# Swapping residues in a nanobody against a putative lyase

One glutamate stands out at this site: an acidic side chain on a strand, with mostly greasy strand residues for neighbours. The target is a putative lyase from Methanobrevibacter woesei, and the sequence shown may be just one of its domains. The binder is a nanobody, a single antibody domain that usually grips with three loops, CDR1, CDR2 and CDR3.

Target sequence: METIIYSTLQFNIMNIRYTTIIVNDMEESVNFYKEVFGFEVEKELNMPDKQIKFLTGENGSGVELIKEEDTEIGLNAIAVSVDDVEKAIEEIKSKIPTVEVQIVDVPNGKLGFVSDPNGVTIAISQK
Starting nanobody: QVQLQESGGGLVQAGGSLRLSCAASGITISRSNVAWYRQTPGKQRERIAIIVLGKPPKYVDSVKGRFTISRDDAKNTMYLQMNSLIPEDTAVYYCNLKGPGWSIYGGFWGRGTQVTVSS

This is the structural model for those sequences.
């Protein structure tokens, strides 16, 4: 009975995919995570006003480093990856009925936003 | 669906003023950074003004002192007041929303509004 209960409780598991960090110096920050924690650059994006590098460890989770002028250095958001954004939002609202959550349509699916009790932004995206 | 709609552009004489508005729907701007960009033909879009949440507005040198970015969260609208316009300000102007965690998508953009400054 315990095994079935645990399996039922783990359906629709939400995983932290990235912690988003605004950096002062991209090369210095990349080298820190590579040398100290053995992360590897998984993906890079260059946009007109910012540079983004995703660094991950062996389990595929890691950091999203962003160099963008005029943005506060440090922790920016926690990205949570889910199988179904709408179902994840329904579960969150069932646990905390007064929570405010935004769902937006984007080209690659849906994106949800919620704040934790400390004001940290949690971005919820579909795998 | 998230939509940003710019308005208030048009033709204006040098030295004149315009006020651009950008109304958002499908998303609440109160937890987002708001910015204005502009683009001239053949050039890349440049950010000319931004309000980072909790920070004073910032501007590129070419518009500092002449342009003022503002936001009205109750109306879900951002603004760009443009004074002392010069022909070099002629461009398509775009509003942009970015929030924490949105960097994967580059934020949301308006359709753009043309501003033409005649000499």
């Amino acid at each position: 009975m315990e095994t079935i209960i645990y399996s039922t409780l783990q359906f629709n598991i939400m995983n932290i995919r990235y912690t988003t960090i605004i950096v002062n110096d991209m090369e210095e920050s990349v080298n820190f995570y590579k040398e100290v924690f053995g992360f590897e650059v998984e993906k890079e994006l260059n946009m007109p006003d910012k540079q983004i590098k995703f660094l991950t460890g062996e389990n595929g989770s890691g950091v999203e480093l962003i160099k963008e002028e005029d943005t506060e250095i440090g922790l920016n958001a926690i990205a949570v990856s889910v199988d179904d954004v709408e179902k994840a939002i329904e579960e969150i609202k069932s646990k905390i009925p007064t929570v405010e959550v935004q769902i937006v349509d984007v080209p690659n699916g849906k994106l949800g936003f919620v704040s934790d009790p400390n004001g940290v932004t949690i971005a919820i995206s579909q795998k | 669906q998230v939509q940003l709609q710019e308005s208030g552009g048009g033709l204006v004489q040098a030295g004149g003023s315009l006020r651009l508005s950008c109304a958002a729907s499908g998303i609440t701007i109160s937890r987002s950074n708001v910015a204005w960009y502009r683009q001239t033909p053949g050039k890349q879009r440049e950010r000319i003004a931004i309000i980072v949440l909790g920070k004073p507005p910032k501007y590129v040198d070419s518009v500092k002192g002449r342009f003022t970015i503002s936001r009205d969260d109750a109306k879900n609208t951002m603004y760009l007041q443009m004074n002392s316009l010069i022909p070099e300000d002629t461009a398509v102007y775009y509003c942009n929303l970015k929030g924490p965690g949105w960097s994967i998508y580059g934020g949301f953009w308006g359709r753009g509004t043309q501003v033409t400054v005649s000499s």

The glutamate is E64. Around it lie I52, F54, I66, L111 and F113, while loops at the edge add more acid in E68, E69, D70 and E100. Every structure and every outcome below is computed, and nothing has been measured in an assay. The starting design has no predicted pose firm enough to read contacts from. Numbering simply counts along each chain, so it differs from standard antibody schemes.

In each trial, swaps are made on the baseline, the best design so far. Try to guess the outcome before reading the solution.

## Trial 1: T28->L + Y105->G

Problem: In the binder, T28 in CDR1 becomes a greasy leucine, and Y105 in CDR3 loses its whole aromatic side chain. How does the starting design take this?

Solution: The pair scores below the baseline, so the starting design stays. Neither version has a pose the model trusts, at either position. The contacts therefore cannot explain the drop, and the two swaps cannot be told apart.

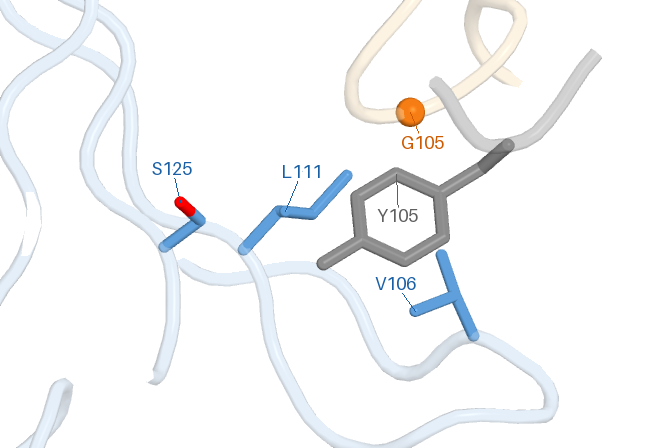
Close-up of Y105->G near target residues V106, L111 and S125, with the old side chain gray, the new one orange and the target blue. Throughout, dashed lines are the polar contacts of just the one model drawn; only those that persist from model to model count as bonds in the text.

## Trial 2: G101->A + Y105->V

Problem: Both swaps fall in CDR3. G101 gains a single methyl group, and Y105 becomes a small, greasy valine. What do two modest nonpolar side chains do here?

Solution: This design scores above the baseline and becomes the new one, carrying A101 and V105 forward. Its contacts can now be read: A101 lightly touches the target's N76, A77 and F113, and V105 rests against V106. Small nonpolar side chains probably suit these largely nonpolar neighbours, though the trial does not say which swap matters more.

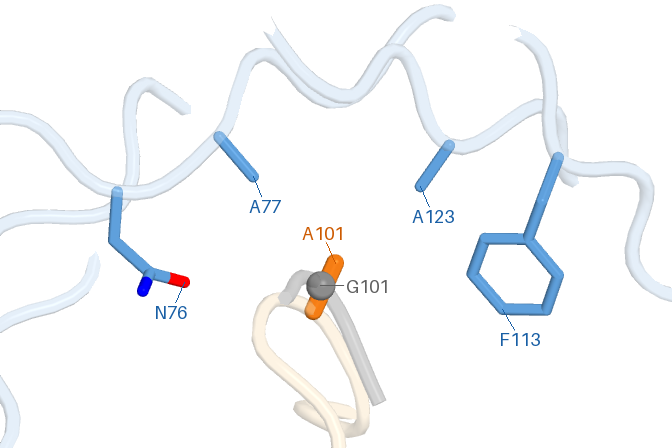
Close-up of G101->A near target residues N76, A77, F113 and A123.

## Trial 3: P100->L + A101->I

Problem: Two neighbours in CDR3 change together. The rigid proline P100 becomes leucine, and A101 grows into isoleucine. Does more greasy bulk help?

Solution: The design scores far below the baseline, which is kept. Before the swaps, P100 brushes N76 and T121, while A101 makes light contact with N76, A77 and F113. Afterwards no dependable pose remains. Isoleucine is much larger than alanine and may not fit where A101 sits, but the leucine at 100 could be equally to blame.

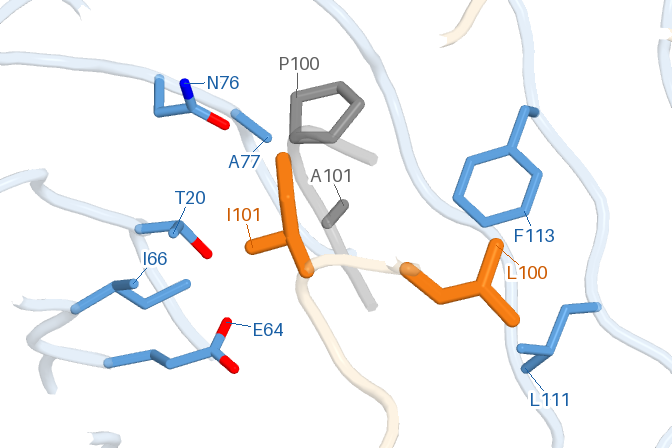
Close-up of P100->L and A101->I near target residues N76, A77, L111 and F113.

## Trial 4: S103->L + F108->L

Problem: Further along CDR3, the small polar S103 and the aromatic F108 both become leucine. Can leucine stand in for each?

Solution: It scores below the baseline, and neither swap is kept. In the baseline, the backbone of S103 hydrogen-bonds to E64, and F108 lies against V104. Both contacts vanish along with the confident pose. Leucine is bulkier than serine and may crowd the spot beside E64, though the loss of the F108 ring is just as open an explanation.

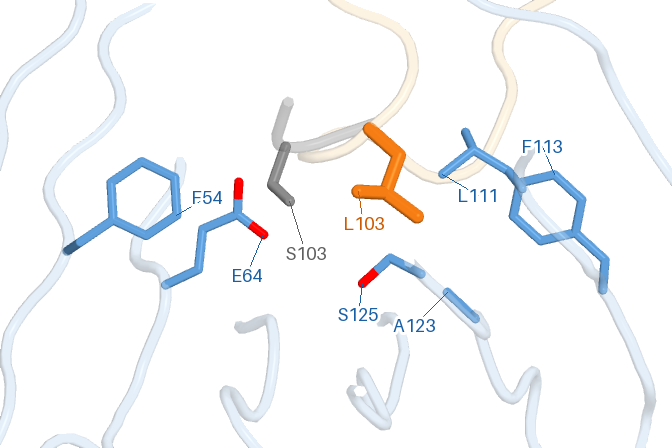
Close-up of S103->L near target residues F54, E64, L111 and F113.

## Trial 5: I27->L + T28->Q

Problem: In CDR1, I27 becomes leucine, its close cousin, and T28 becomes the longer, still polar glutamine. How much do such mild changes matter?

Solution: They matter enough that the pair scores below the baseline, which stands. I27 had been packing against V104, and the backbone of T28 had been hydrogen-bonding to Q102. The variant has no reliable pose to compare. Since leucine is as greasy as isoleucine and the bond at 28 comes from the backbone, the contacts do not really explain the result.

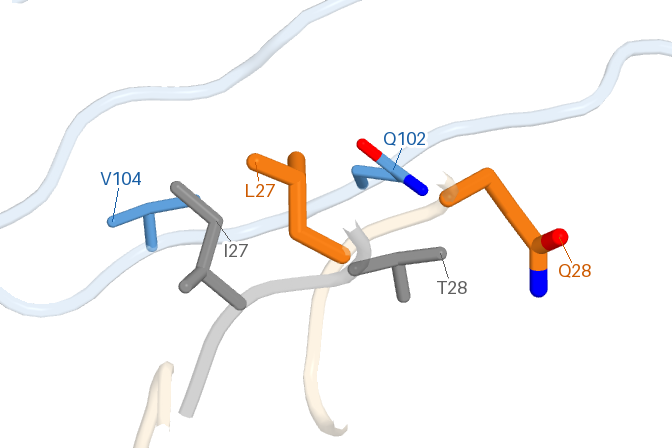
Close-up of I27->L and T28->Q near target residues Q102 and V104.

## Trial 6: I27->L + V52->I

Problem: The same CDR1 leucine returns, now with a CDR2 swap that makes V52 slightly larger. Is this gentler company for it?

Solution: Far below the baseline is where this one scores, and the baseline is unchanged. I27 sits on V104 and V52 on D70 beforehand; neither contact can be traced afterwards. Both swaps keep a greasy side chain of similar size, so the contacts leave the scale of this loss unexplained.

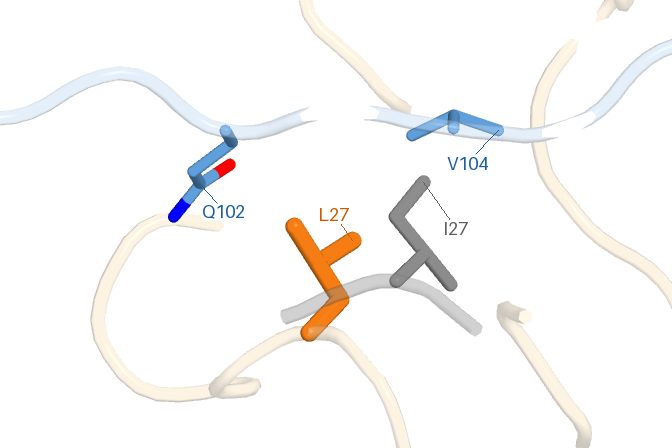
Close-up of I27->L near target residues Q102 and V104.

## Trial 7: R31->K + V52->G

Problem: R31 in CDR1 becomes lysine, which keeps the positive charge. V52 in CDR2 becomes glycine, which has no side chain. What follows?

Solution: The design scores below the baseline, so R31 and V52 stay. In the baseline, R31 forms a salt bridge with E100, and V52 packs against D70. The variant settles into no clear pose. Glycine has nothing with which to replace valine's packing, which may contribute, but the lysine is not cleared either.

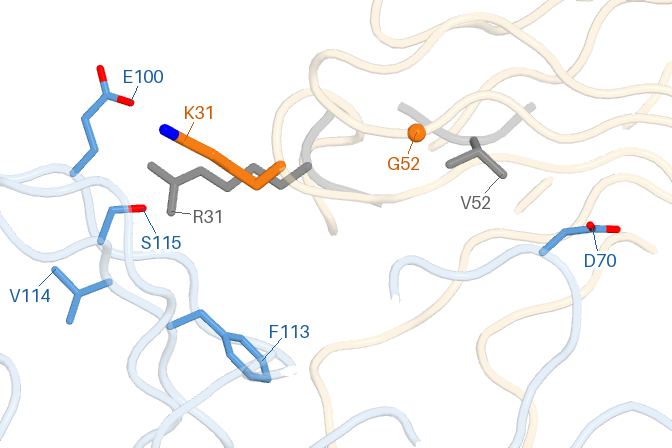
Close-up of R31->K and V52->G near target residues D70, E100 and F113.

## Trial 8: I27->S + S103->F

Problem: Here I27 in CDR1 turns small and polar, while S103 in CDR3 turns large and aromatic. Does the site accept the exchange?

Solution: It scores far below the baseline, and both originals remain. What disappears is I27's packing on V104 and the hydrogen bond from the backbone of S103 to E64, with no confident pose in their place. Phenylalanine is far larger than serine, so crowding at 103 is again a plausible reason, with the serine at 27 a possible partner in the loss.

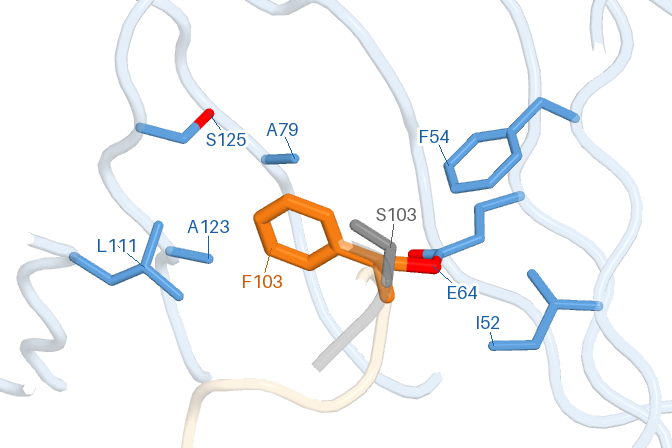
Close-up of S103->F near target residues I52, F54, E64 and L111.

## Trial 9: T28->F + S103->Y

Problem: Tyrosine at 103 is large like phenylalanine but carries a hydroxyl, as serine does. It arrives with a phenylalanine at T28 in CDR1. Does the hydroxyl make a difference?

Solution: Apparently not in this pairing, which scores far below the baseline. The baseline keeps its two backbone hydrogen bonds, T28 to Q102 and S103 to E64, whereas the variant shows no trustworthy pose. Size at 103 remains the simplest inference, though the new ring at 28 may also do harm.

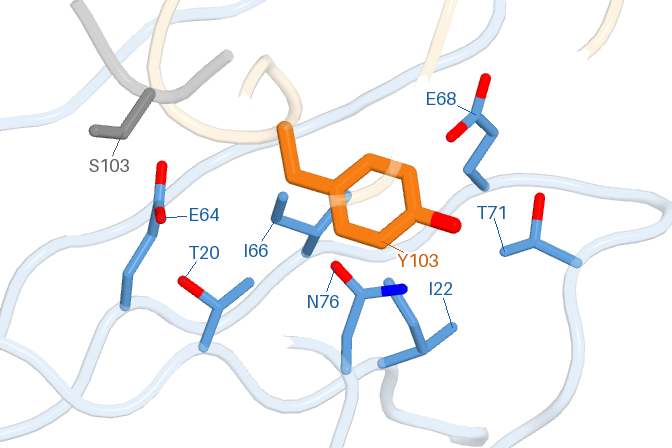
Close-up of S103->Y near target residues E64, I66, E68 and N76, with the variant laid onto the earlier design's pose.

## Trial 10: T28->D + G99->M

Problem: T28 in CDR1 becomes a negatively charged aspartate, and G99 at the start of CDR3 gains a long, greasy methionine side chain. What does each bring?

Solution: The pair scores above the baseline and replaces it, so D28 and M99 are carried forward. At 28 the contact is the same as before, a backbone hydrogen bond to Q102. At 99, where glycine had no steady contact, methionine now packs on F113; elsewhere, the binder's Q44 gains packing on P48. Greasy methionine against an aromatic ring is a likely source of the gain, but the aspartate's share is unknown.

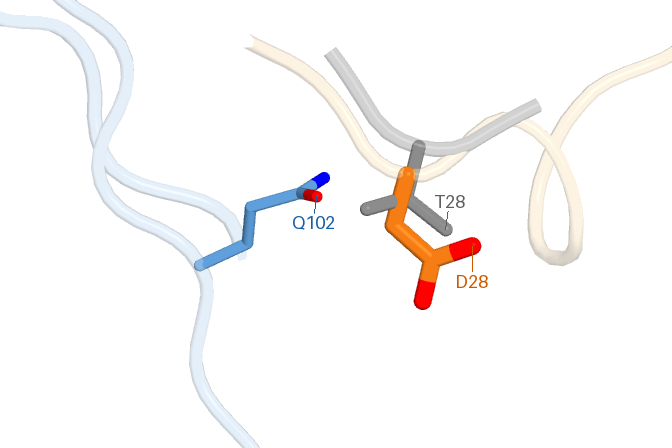
Close-up of T28->D near target residue Q102.

## Trial 11: I27->Q + D28->N

Problem: Two CDR1 neighbours change. I27 becomes polar glutamine, and the new D28 loses its charge as asparagine. Does this loop tolerate both?

Solution: Together they score far below the baseline, and I27 and D28 are kept. I27 had been packing on Q102 and V104, with the backbone of D28 bonded to Q102. No firm pose survives. Glutamine is probably a poorer match for greasy V104 than isoleucine is, yet the lost charge at 28 cannot be ruled out.

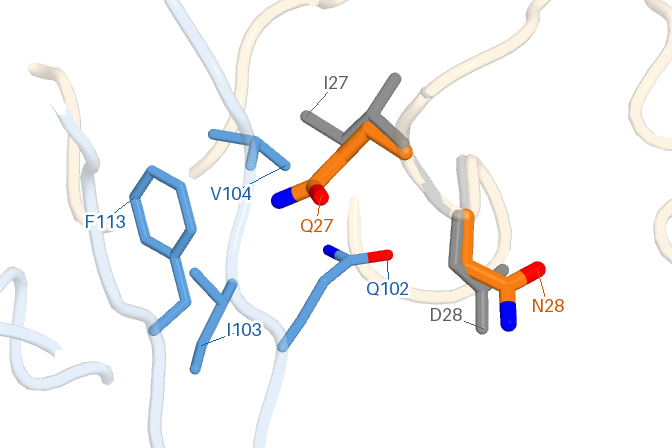
Close-up of I27->Q and D28->N near target residues Q102, V104 and F113, with the variant laid onto the earlier design's pose.

## Trial 12: K55->T + W102->L

Problem: K55 in CDR2 gives up its charge for threonine, and W102 in CDR3 shrinks from a large aromatic to leucine. How much rests on them?

Solution: The design scores below the baseline, which holds. K55 had only a light touch on E72, and T55 has no lasting contact. W102 had packed on M47 and I52 and hydrogen-bonded to E64 through its backbone; L102 merely grazes E64 and A123. Packing of Q44 on P48 and K58 on D70 goes too. Leucine's smaller surface probably accounts for part of this.

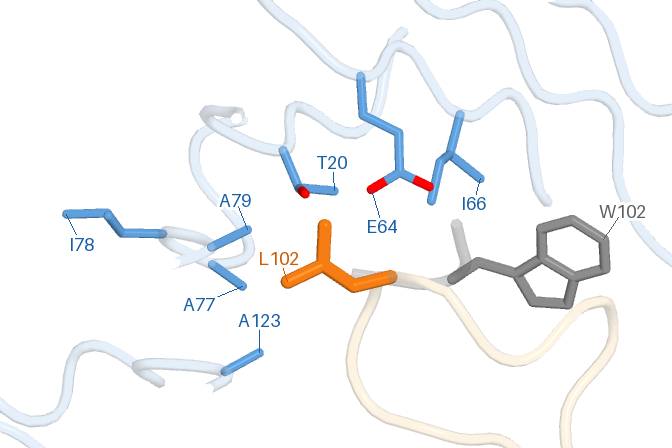
Close-up of W102->L near target residues E64, I66, A77 and A123.

## Trial 13: I104->L + V105->H

Problem: In CDR3, I104 becomes leucine, which has the same atoms branched differently, and V105 becomes histidine, larger and more polar. Which way does this go?

Solution: Far above the baseline: this design takes over, with L104 and H105 carried forward. I104 had just brushed A79, L111 and S125, while L104 packs on L111, A123 and S125. Position 105 stays on L111 throughout. Nearby, P100 trades F113 for N76, and the backbone of A101 gains a hydrogen bond to N76. Leucine's different shape may allow the fuller contact, but histidine's part is not isolated.

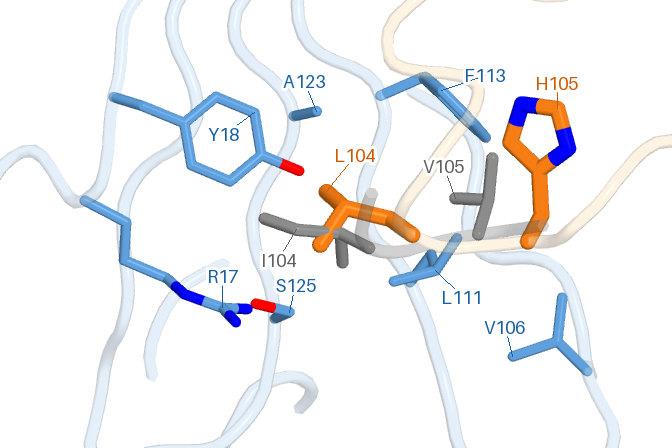
Close-up of I104->L and V105->H near target residues L111, F113, A123 and S125.

## Trial 14: N33->D + W102->F

Problem: N33 in CDR1 gains a negative charge, and W102 becomes phenylalanine, a smaller aromatic. Is a ring at 102 enough?

Solution: The pair scores far below the baseline, so N33 and W102 stay. The whole pose shifts: W102 had packed on M47, K50 and I52, but F102 lands on L111, A123 and S125. N33's light touch on D70 is lost, as is the packing of R47 and V52 on D70. A new salt bridge from R47 to E68 and new contacts from S103 to I52 and E64 do not compensate. An added negative charge near D70 may be unwelcome.

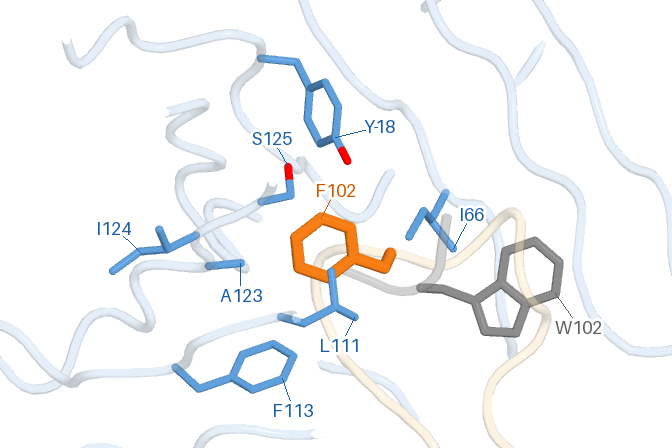
Close-up of W102->F near target residues I66, L111, F113 and A123.

## Trial 15: K98->Y + P100->L

Problem: K98, at the base of CDR3, swaps its positive charge for an aromatic ring, and leucine is tried again at P100. What does the site make of them?

Solution: This scores far below the baseline, and neither swap is kept. K98 has a mixed position, in a salt bridge with E68 but close to the like charge of K50. P100 packs on N76 and T121. The variant offers no pose to rely on. Tyrosine cannot replace the salt bridge, a likely cost, though P100->L shares the blame.

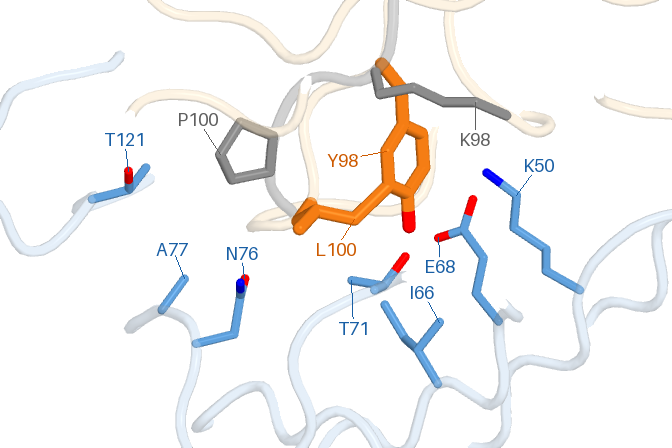
Close-up of K98->Y and P100->L near target residues K50, E68, N76 and T121.

## Trial 16: R31->M + M99->G

Problem: R31 in CDR1 becomes uncharged methionine, while M99 in CDR3 returns to the original glycine. What do these two positions contribute?

Solution: Without them the design scores far below the baseline, which is retained. R31 makes a salt bridge with E100, and M99 packs on F113; neither is seen once the confident pose is gone. Methionine has no charge to offer E100, a plausible part of the loss alongside the missing side chain at 99.

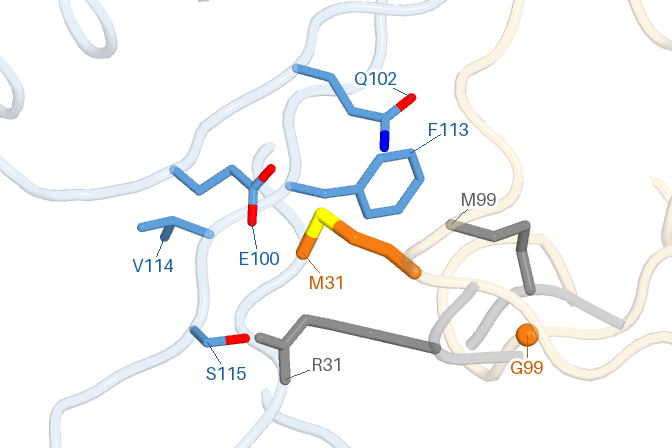
Close-up of R31->M and M99->G near target residues E100, Q102 and F113.

## Trial 17: I27->E + F108->W

Problem: I27 in CDR1 becomes negatively charged glutamate, and F108 in CDR3 becomes tryptophan, a larger aromatic. Can the edge of the site adapt?

Solution: The design scores far below the baseline, so both residues stay. I27 packs on V104 and F108 on V106, and the variant gives no sound pose in which to find either contact. A charge beside greasy V104 is probably unfavorable, but the bulkier ring at 108 may matter as well.

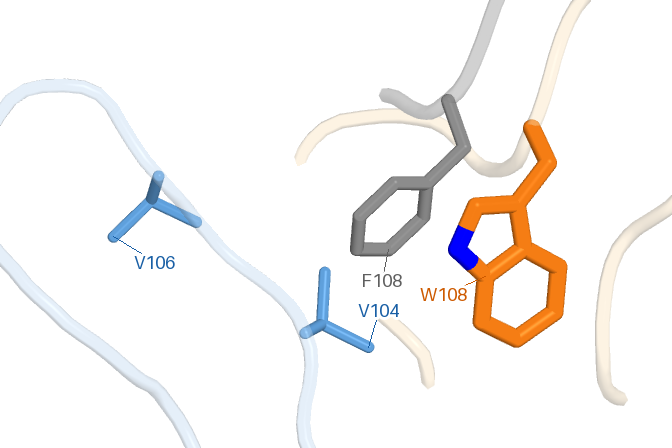
Close-up of F108->W near target residues V104 and V106.

## The best design

The best design is the one from trial 13. It differs from the start by T28->D, G99->M, G101->A, I104->L and Y105->H, and it scores far above it, with a confident predicted interface.

Final nanobody: QVQLQESGGGLVQAGGSLRLSCAASGIDISRSNVAWYRQTPGKQRERIAIIVLGKPPKYVDSVKGRFTISRDDAKNTMYLQMNSLIPEDTAVYYCNLKMPAWSLHGGFWGRGTQVTVSS

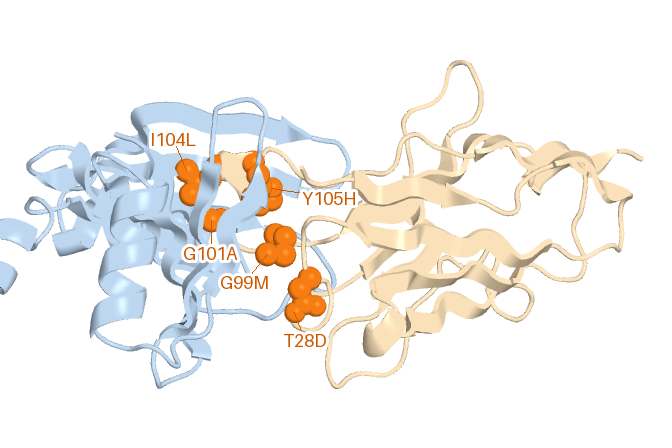
The whole final complex, with the target pale blue, the binder pale orange and the side chains that differ from the start shown as orange spheres.

## What this target wants from a binder

The predictions favor a CDR3 that is greasy where the target is greasy. M99 on F113, L104 on L111 and A123, and W102 on M47 and I52 carry much of the modelled contact. At 102 the full tryptophan looks best, since leucine and phenylalanine both lose ground, each alongside another swap. At 101, alanine does well and isoleucine does not, again in pairs.

Beside E64, position 103 favors small, polar serine, whose side chain hydrogen-bonds to E64 in the final model. Leucine, phenylalanine and tyrosine all fail there, so bulk is best avoided. Proline at 100 and phenylalanine at 108 also outlast every replacement tried.

The acidic loops call for positive charge. R31 pairs with E100, K98 with E68, and R47 and K58 with D70. R47 and K58 are never swapped, so their value is read from contacts alone. Even lysine at 31 falls short, though V52->G comes with it. New negative charge near D70 looks risky.

In CDR1, isoleucine at 27 sits on V104, and leucine, serine, glutamine and glutamate all score lower in its place. Aspartate at 28 belongs to the best design, but its own effect is never separated. Because every trial changes two residues, these remain preferences to test one swap at a time.